# Editing an antibody against a DUF4259 protein

Target, a DUF4259 domain-containing protein from Alphaproteobacteria: MRRSLLMGTWGAGVFENDAASDWLGHLEKLGFLAITTPLGVIGEYADRKKPIPADAEQSFWAMCEVVGMAGGLTDPSQAADYSATIKRDAEKILKIPNLKRRILWALGRLEGETTELEELWDSAGEREIFRSHRERAKDAALKVLKQDE

Starting antibody Fv, with heavy (HC) and light (LC) chains each numbered sequentially: VH: DVQLQESGPSLVKPSQTLSLTCSVTGDSISYSKWSWIRKFPGNRLEYMGYVYYGGYTEYNPSLKSRISITRDTSKNQYYLDLNSVTTEDTATYYCANDSGYYWGQGTLVTVSA VL: DIVLTQSPATLSVTPGNSVSLSCRASQSVGSKLHWYQQKSHESPRLLIKYADKLVSGIPSRFSGSGSGTDFTLSINSVETEDFGMYFCQQSRSFPYTFGGGTKLEIK

Here is the predicted structure of the unmutated complex.
Amino acid sequence: MRRSLLMGTWGAGVFENDAASDWLGHLEKLGFLAITTPLGVIGEYADRKKPIPADAEQSFWAMCEVVGMAGGLTDPSQAADYSATIKRDAEKILKIPNLKRRILWALGRLEGETTELEELWDSAGEREIFRSHRERAKDAALKVLKQDE
Amino acid sequence: DVQLQESGPSLVKPSQTLSLTCSVTGDSISYSKWSWIRKFPGNRLEYMGYVYYGGYTEYNPSLKSRISITRDTSKNQYYLDLNSVTTEDTATYYCANDSGYYWGQGTLVTVSA
Amino acid sequence: DIVLTQSPATLSVTPGNSVSLSCRASQSVGSKLHWYQQKSHESPRLLIKYADKLVSGIPSRFSGSGSGTDFTLSINSVETEDFGMYFCQQSRSFPYTFGGGTKLEIK
């Protein structure tokens, strides 16, 4: 069992971990352009043909949820201290070029094989709860984003 | 298990650069924030700065032009450089992951002529 | 910088009794307030994250509460291994800052 992930994680919700909290802080500091940071990390690991780290995947699911919040599909209050930032930047987030295409690309990396994060939730006996949260975040993000191309 | 270990000199002369290495085993440093913190005589803790994905850094303004934090993901190490030290930089230096679950043992660095 | 003021500076207690340690922030840190223990010659040990979330492996006699500017670390039935320094730390606004500490000592 990977104790470092369990120690930095306190629930199966997409914001119930340190990686999401760190990424939300980064988003608040740098603004809506930091939305795509998890996509850059996943791309770097895919380019190096290495397994996607659990914390990078956690940040990706938090990003999906924030995109859904920006589109009005989910309640920004679930982002706690960061709800005002998400509300303020919502239109800019939805207009990020190629965002839907980049999310779809990353999903191809995350859904093709069992990831480190999914293995950890499976070993904790809570795989189905984890999957329900990630599917909701994914569906919300894809629904609110327009295809640019 | 994740372990962090500081290494570097224990004595540095004023005006020199203090250089420390944090070696991390049991986990990769590739994504998270990785921090340097110091404890002065008298039990005052100071958060010095961190390095994050892509080499992004934030440094405590009290140190801004003197501090550099870098990393080498191939060695699973990250580094502290503190320029132009004075005796006021005498402290125990810790590396830690930013979430605070894992800390090195700490290394006392004395700045003295 | 957000200043964290811890009180009391020193707290003397007989083992078996309960104590509360205070941390007050100069401005709101929301829930981004964390508690550390540091014993002599040891590294800081994280006890509580995000005001009230007990870290895995920390005894349940430790608990945290508060939000915004006023935070409390509670130790129910202090044990001899609990003596040492306690620091609060905020991670809401960079530079992150620590409180000046509370020394918990045997009465």

All structures and binding effects here are computed, not measured.

## The heavy-chain loops and light-chain rim

Trial 1. HC Y53 lies against target G40, V41 and E44 and hydrogen-bonds to G40's backbone, while framework LC K49 salt-bridges target D18. What do HC Y53H and LC K49D do together?

Prediction: They greatly diminish binding, and no reliable pose emerges. Aspartate facing D18 probably turns attraction into repulsion, though the smaller histidine may also contribute.

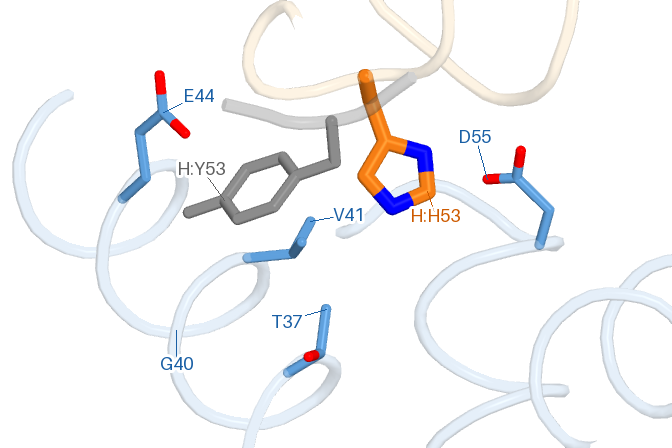
HC Y53H near target G40, V41 and E44, with the old side chain gray, the new one orange and target residues blue. The close-ups each come from a single predicted structure, whose polar contacts are dashed; some don't hold up in repeat predictions, and the text doesn't count them.

Trial 2. LC S56 grazes target M7, and LC R92 forms a salt bridge with target E28. How does LC S56K with LC R92A fare?

Prediction: The pair comes out far behind the incumbent, the best design so far. Its placement is uncertain, but alanine cannot keep the salt bridge, a plausible cost.

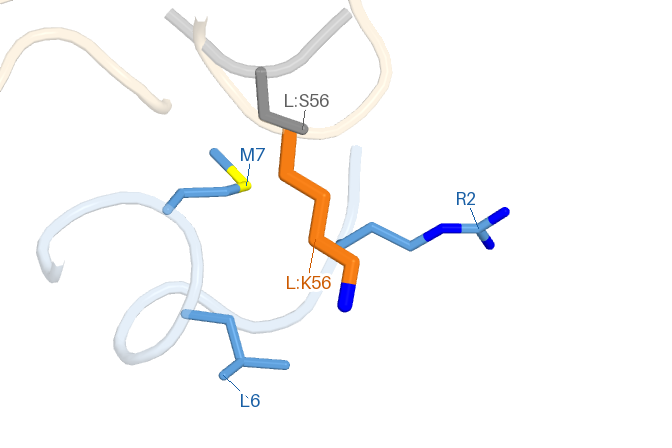
LC S56K with target R2, L6 and M7.

Trial 3. LC G30 only brushes target D81. What happens with LC G30L?

Prediction: Binding is diminished. Without a dependable pose the cause is unclear, but leucine may crowd the acidic neighbor or strain a loop suited to glycine.

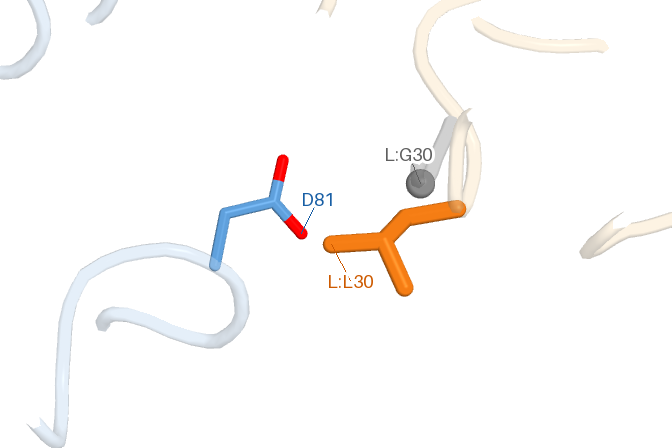
LC G30L beside target D81.

Trial 4. HC Y31 rests against target D55, and LC R92 pairs with target E28. What follows from HC Y31D and LC R92K?

Prediction: This design falls far behind, with no trustworthy pose. The new aspartate could repel D55, and lysine, though still positive, lacks arginine's reach and broad hydrogen-bonding group.

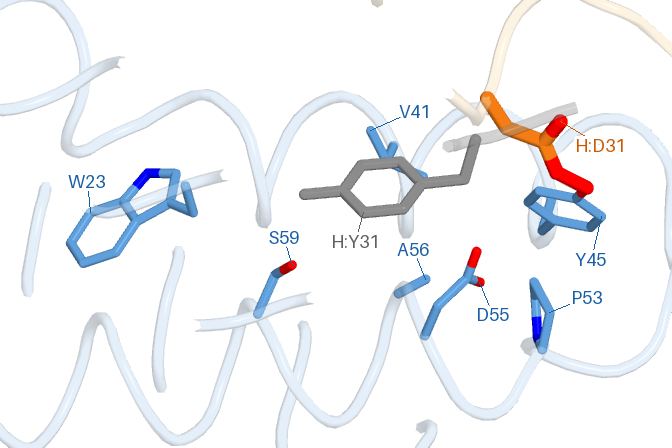
HC Y31D among target V41, D55, A56 and S59.

Trial 5. HC Y31 touches target D55, while HC D98 sits near the like-charged target D22. How do HC Y31W and HC D98E compare with the incumbent?

Prediction: They come out behind, and the complex is poorly defined. Tryptophan may be too bulky, and glutamate retains the negative charge near D22.

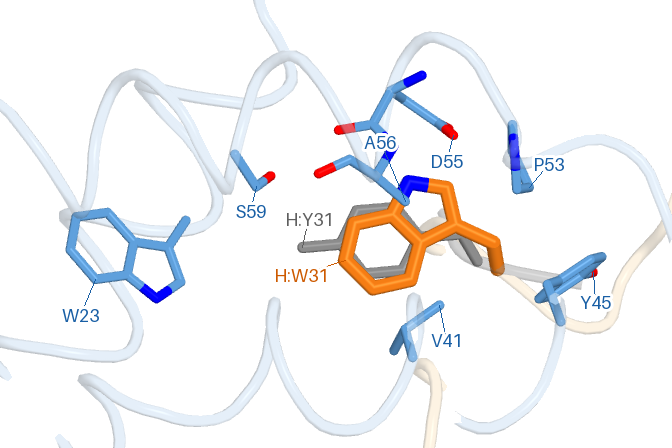
HC Y31W with target V41, D55, A56 and S59.

Trial 6. HC S30 contacts and hydrogen-bonds to target Y45, and HC K33 leans on target D22. What do HC S30G and HC K33P change?

Prediction: Binding is about level, so the incumbent stays. Glycine only skims target V41 and Y45, and proline skims target D22 and H26. HC S28 picks up a hydrogen bond to Y45, perhaps compensating.

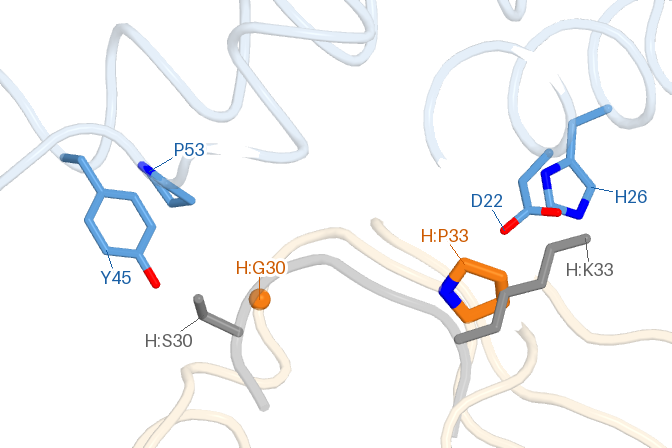
HC K33P and HC S30G with target D22, H26 and Y45.

## Around target W10, D18 and D81

Trial 7. LC Y50 lies against target W10 and S21 and hydrogen-bonds to target D18 and S21. What is the effect of LC Y50V?

Prediction: There is little change, and the edit is not kept. Valine retains only the W10 contact, LC K49 also settles against W10, and HC S30 loses its packing on target Y45. Tyrosine's hydrogen bonds seem dispensable here.

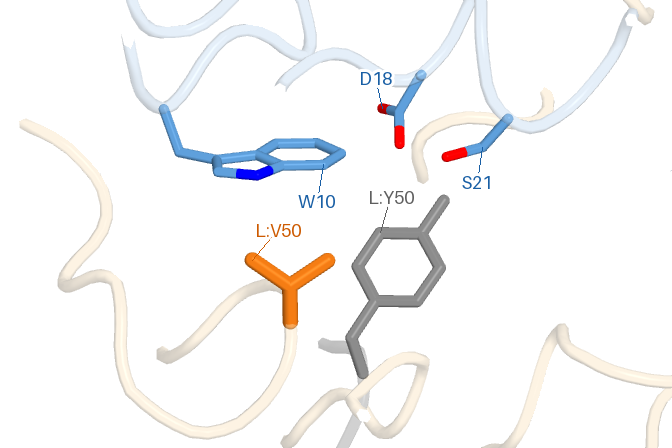
LC Y50V with target W10, D18 and S21.

Trial 8. LC S31 makes slight contact with target D81, and LC K49 bridges to target D18. Where do LC S31T and LC K49L leave the design?

Prediction: It lands behind the incumbent, without a reliable pose. Both replacements of K49 have removed its positive charge and accompanied losses, suggesting that the bridge matters, though neither was tried alone.

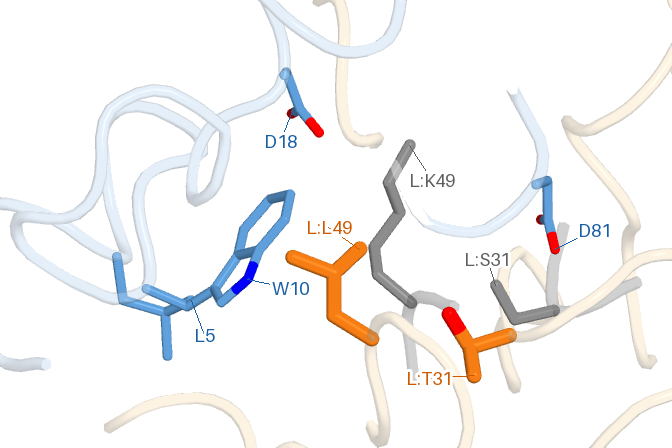
LC K49L and LC S31T with target W10, D18 and D81.

Trial 9. HC Y31 meets target D55, and LC G30 sits at the fringe of target D81. What comes of HC Y31F with LC G30R?

Prediction: The edits diminish binding and leave the pose uncertain. Phenylalanine lacks a potentially useful hydroxyl, while arginine, like leucine earlier, may be too large for LC position 30.

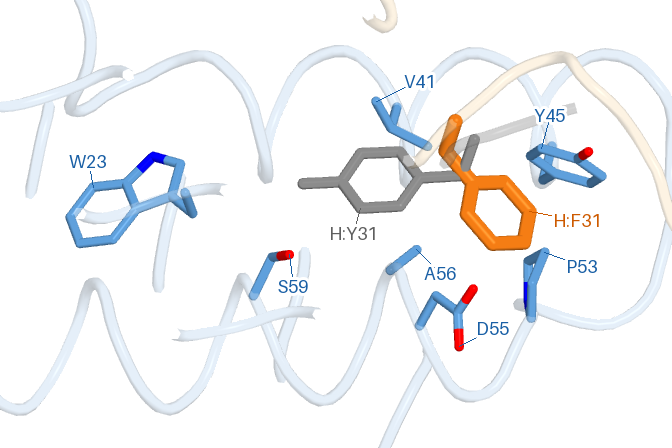
HC Y31F near target V41, D55, A56 and S59.

## The aromatic contacts and their neighbors

Trial 10. HC Y53 covers target G40, V41 and E44, while LC Y50 engages target W10, D18 and S21. What happens with HC Y53N and LC Y50N?

Prediction: The result is roughly a tie, and the incumbent remains. HC N53 keeps contact with V41, LC N50 grazes W10 and D18, and HC D27 approaches the like-charged target D55. The contacts do not explain this tolerance, but it points toward LC K49D as the larger problem in trial 1.

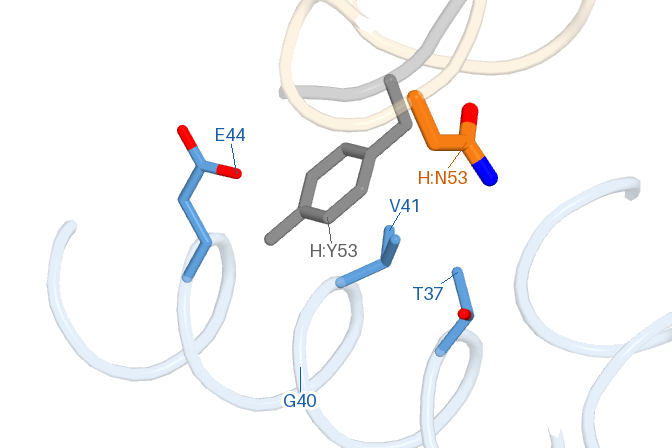
HC Y53N with target T37, G40, V41 and E44.

Trial 11. HC Y56 sits against target H26 and L30, and HC D98 is close to target D22. How do HC Y56F and HC D98R fare?

Prediction: They come out far ahead, and both are carried forward. Phenylalanine preserves the H26 and L30 contacts. HC R98 has no consistent partner in this model, while LC R92 gains a salt bridge to target D81. Replacing a negative charge with a positive one near D22 plausibly helps, but the two edits' shares cannot be separated.

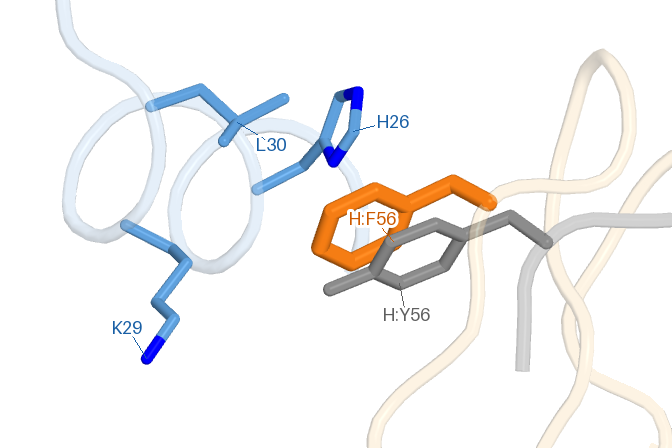
HC Y56F with target H26, K29 and L30.

Trial 12. In the new incumbent, HC S28 lightly touches target Y45, and LC Y50 contacts target W10 and hydrogen-bonds to target D18 and S21. What do HC S28E and LC Y50M bring?

Prediction: They boost binding, and both join the incumbent. HC E28 lies against Y45, hydrogen-bonds to it and salt-bridges target R48 and K50. Methionine keeps only the W10 contact. HC K33 and HC Y53 gain hydrogen bonds to the backbones of target D22 and G40 respectively, while Y53 loses one to target S59. Glutamate's match to the basic patch is a likely contributor, though it was not tested alone.

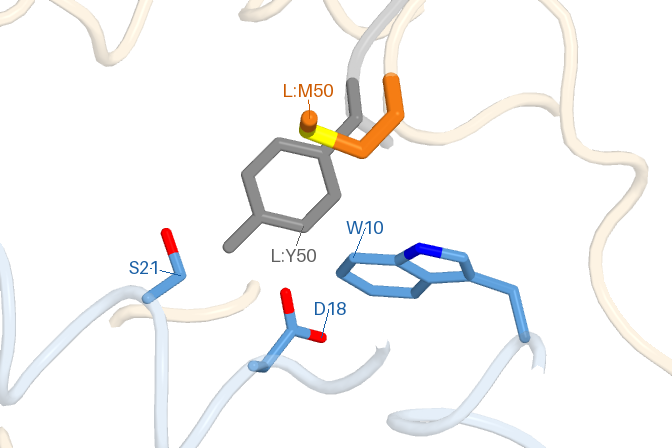
LC Y50M with target W10, D18 and S21.

## Beside target Y45 and H26

Trial 13. HC S30 hydrogen-bonds to target Y45, and HC Y52 rests on target H26. What results from HC S30A and HC Y52Q?

Prediction: Binding is greatly diminished. The pose shifts, with alanine bonding to Y45 through its backbone and glutamine finding no lasting contact. HC E28 loses its bonds to target Y45 and R48. HC K33 trades its backbone bond to target D22 for a salt bridge, and LC K32 gains a bond to the backbone of target S21. Since glycine was tolerated at HC position 30 in trial 6, losing the Y52 ring is the likelier cause.

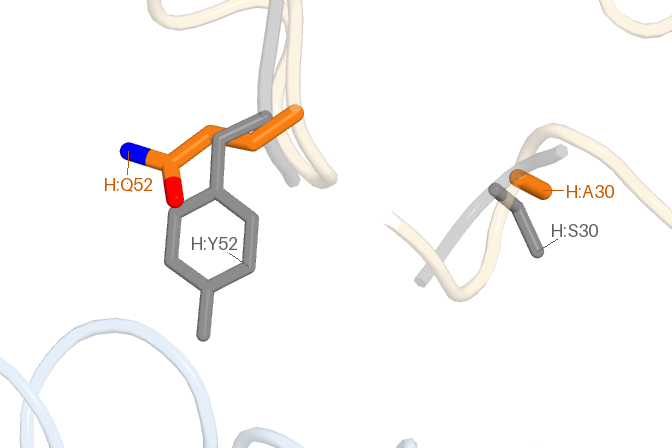
HC S30A and HC Y52Q, with the old binder laid onto the new pose.

Trial 14. The incumbent's HC S30 still hydrogen-bonds to target Y45. What does HC S30T do alone?

Prediction: It comes out ahead and is kept. Threonine nestles against Y45 without the hydrogen bond, so its extra methyl group probably improves the fit against the ring.

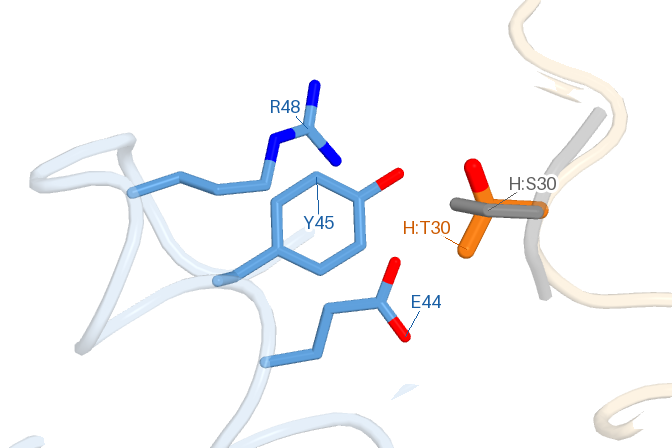
HC S30T with target E44, Y45 and R48.

## What the target wants

The best design carries HC S28E, S30T, Y56F and D98R plus LC Y50M. It is predicted to bind far better than the start, with a confidently modelled interface.

Final sequence: VH: DVQLQESGPSLVKPSQTLSLTCSVTGDEITYSKWSWIRKFPGNRLEYMGYVYYGGFTEYNPSLKSRISITRDTSKNQYYLDLNSVTTEDTATYYCANRSGYYWGQGTLVTVSA VL: DIVLTQSPATLSVTPGNSVSLSCRASQSVGSKLHWYQQKSHESPRLLIKMADKLVSGIPSRFSGSGSGTDFTLSINSVETEDFGMYFCQQSRSFPYTFGGGTKLEIK

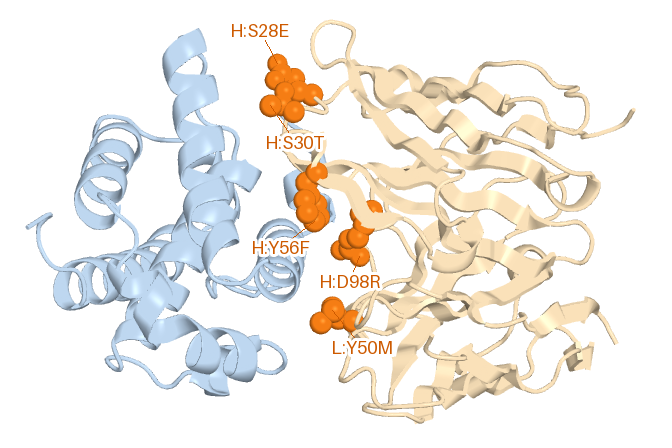
The final complex, with the target pale blue, the binder pale orange and side chains that differ from the start as orange spheres.

The predictions favor complementary charges. Positive side chains suit the target's acidic sites: HC R98 bridges target D18 and D22 in the final model, LC K49 bridges D18, and LC R92 bridges target E28 and D81. Negative ones suit its basic sites, with HC E28 at target R48 and K50, and HC E58 at target K29.

They also favor threonine at HC 30 against target Y45, aromatic rings at HC 52 and 56 around target H26, and tyrosine at HC 31, which in the final model fits among target V41, D55, A56 and S59 and hydrogen-bonds to S59. LC 50, beside target W10, tolerates several side chains, as HC 53 tolerates asparagine.

The changes to avoid, on these predictions, are acids facing target D18, D22 or D55, bulk at LC 30, and replacing LC K49, LC R92, HC Y31 or HC Y52. Most of these cautions rest on paired edits, so individual blame remains uncertain.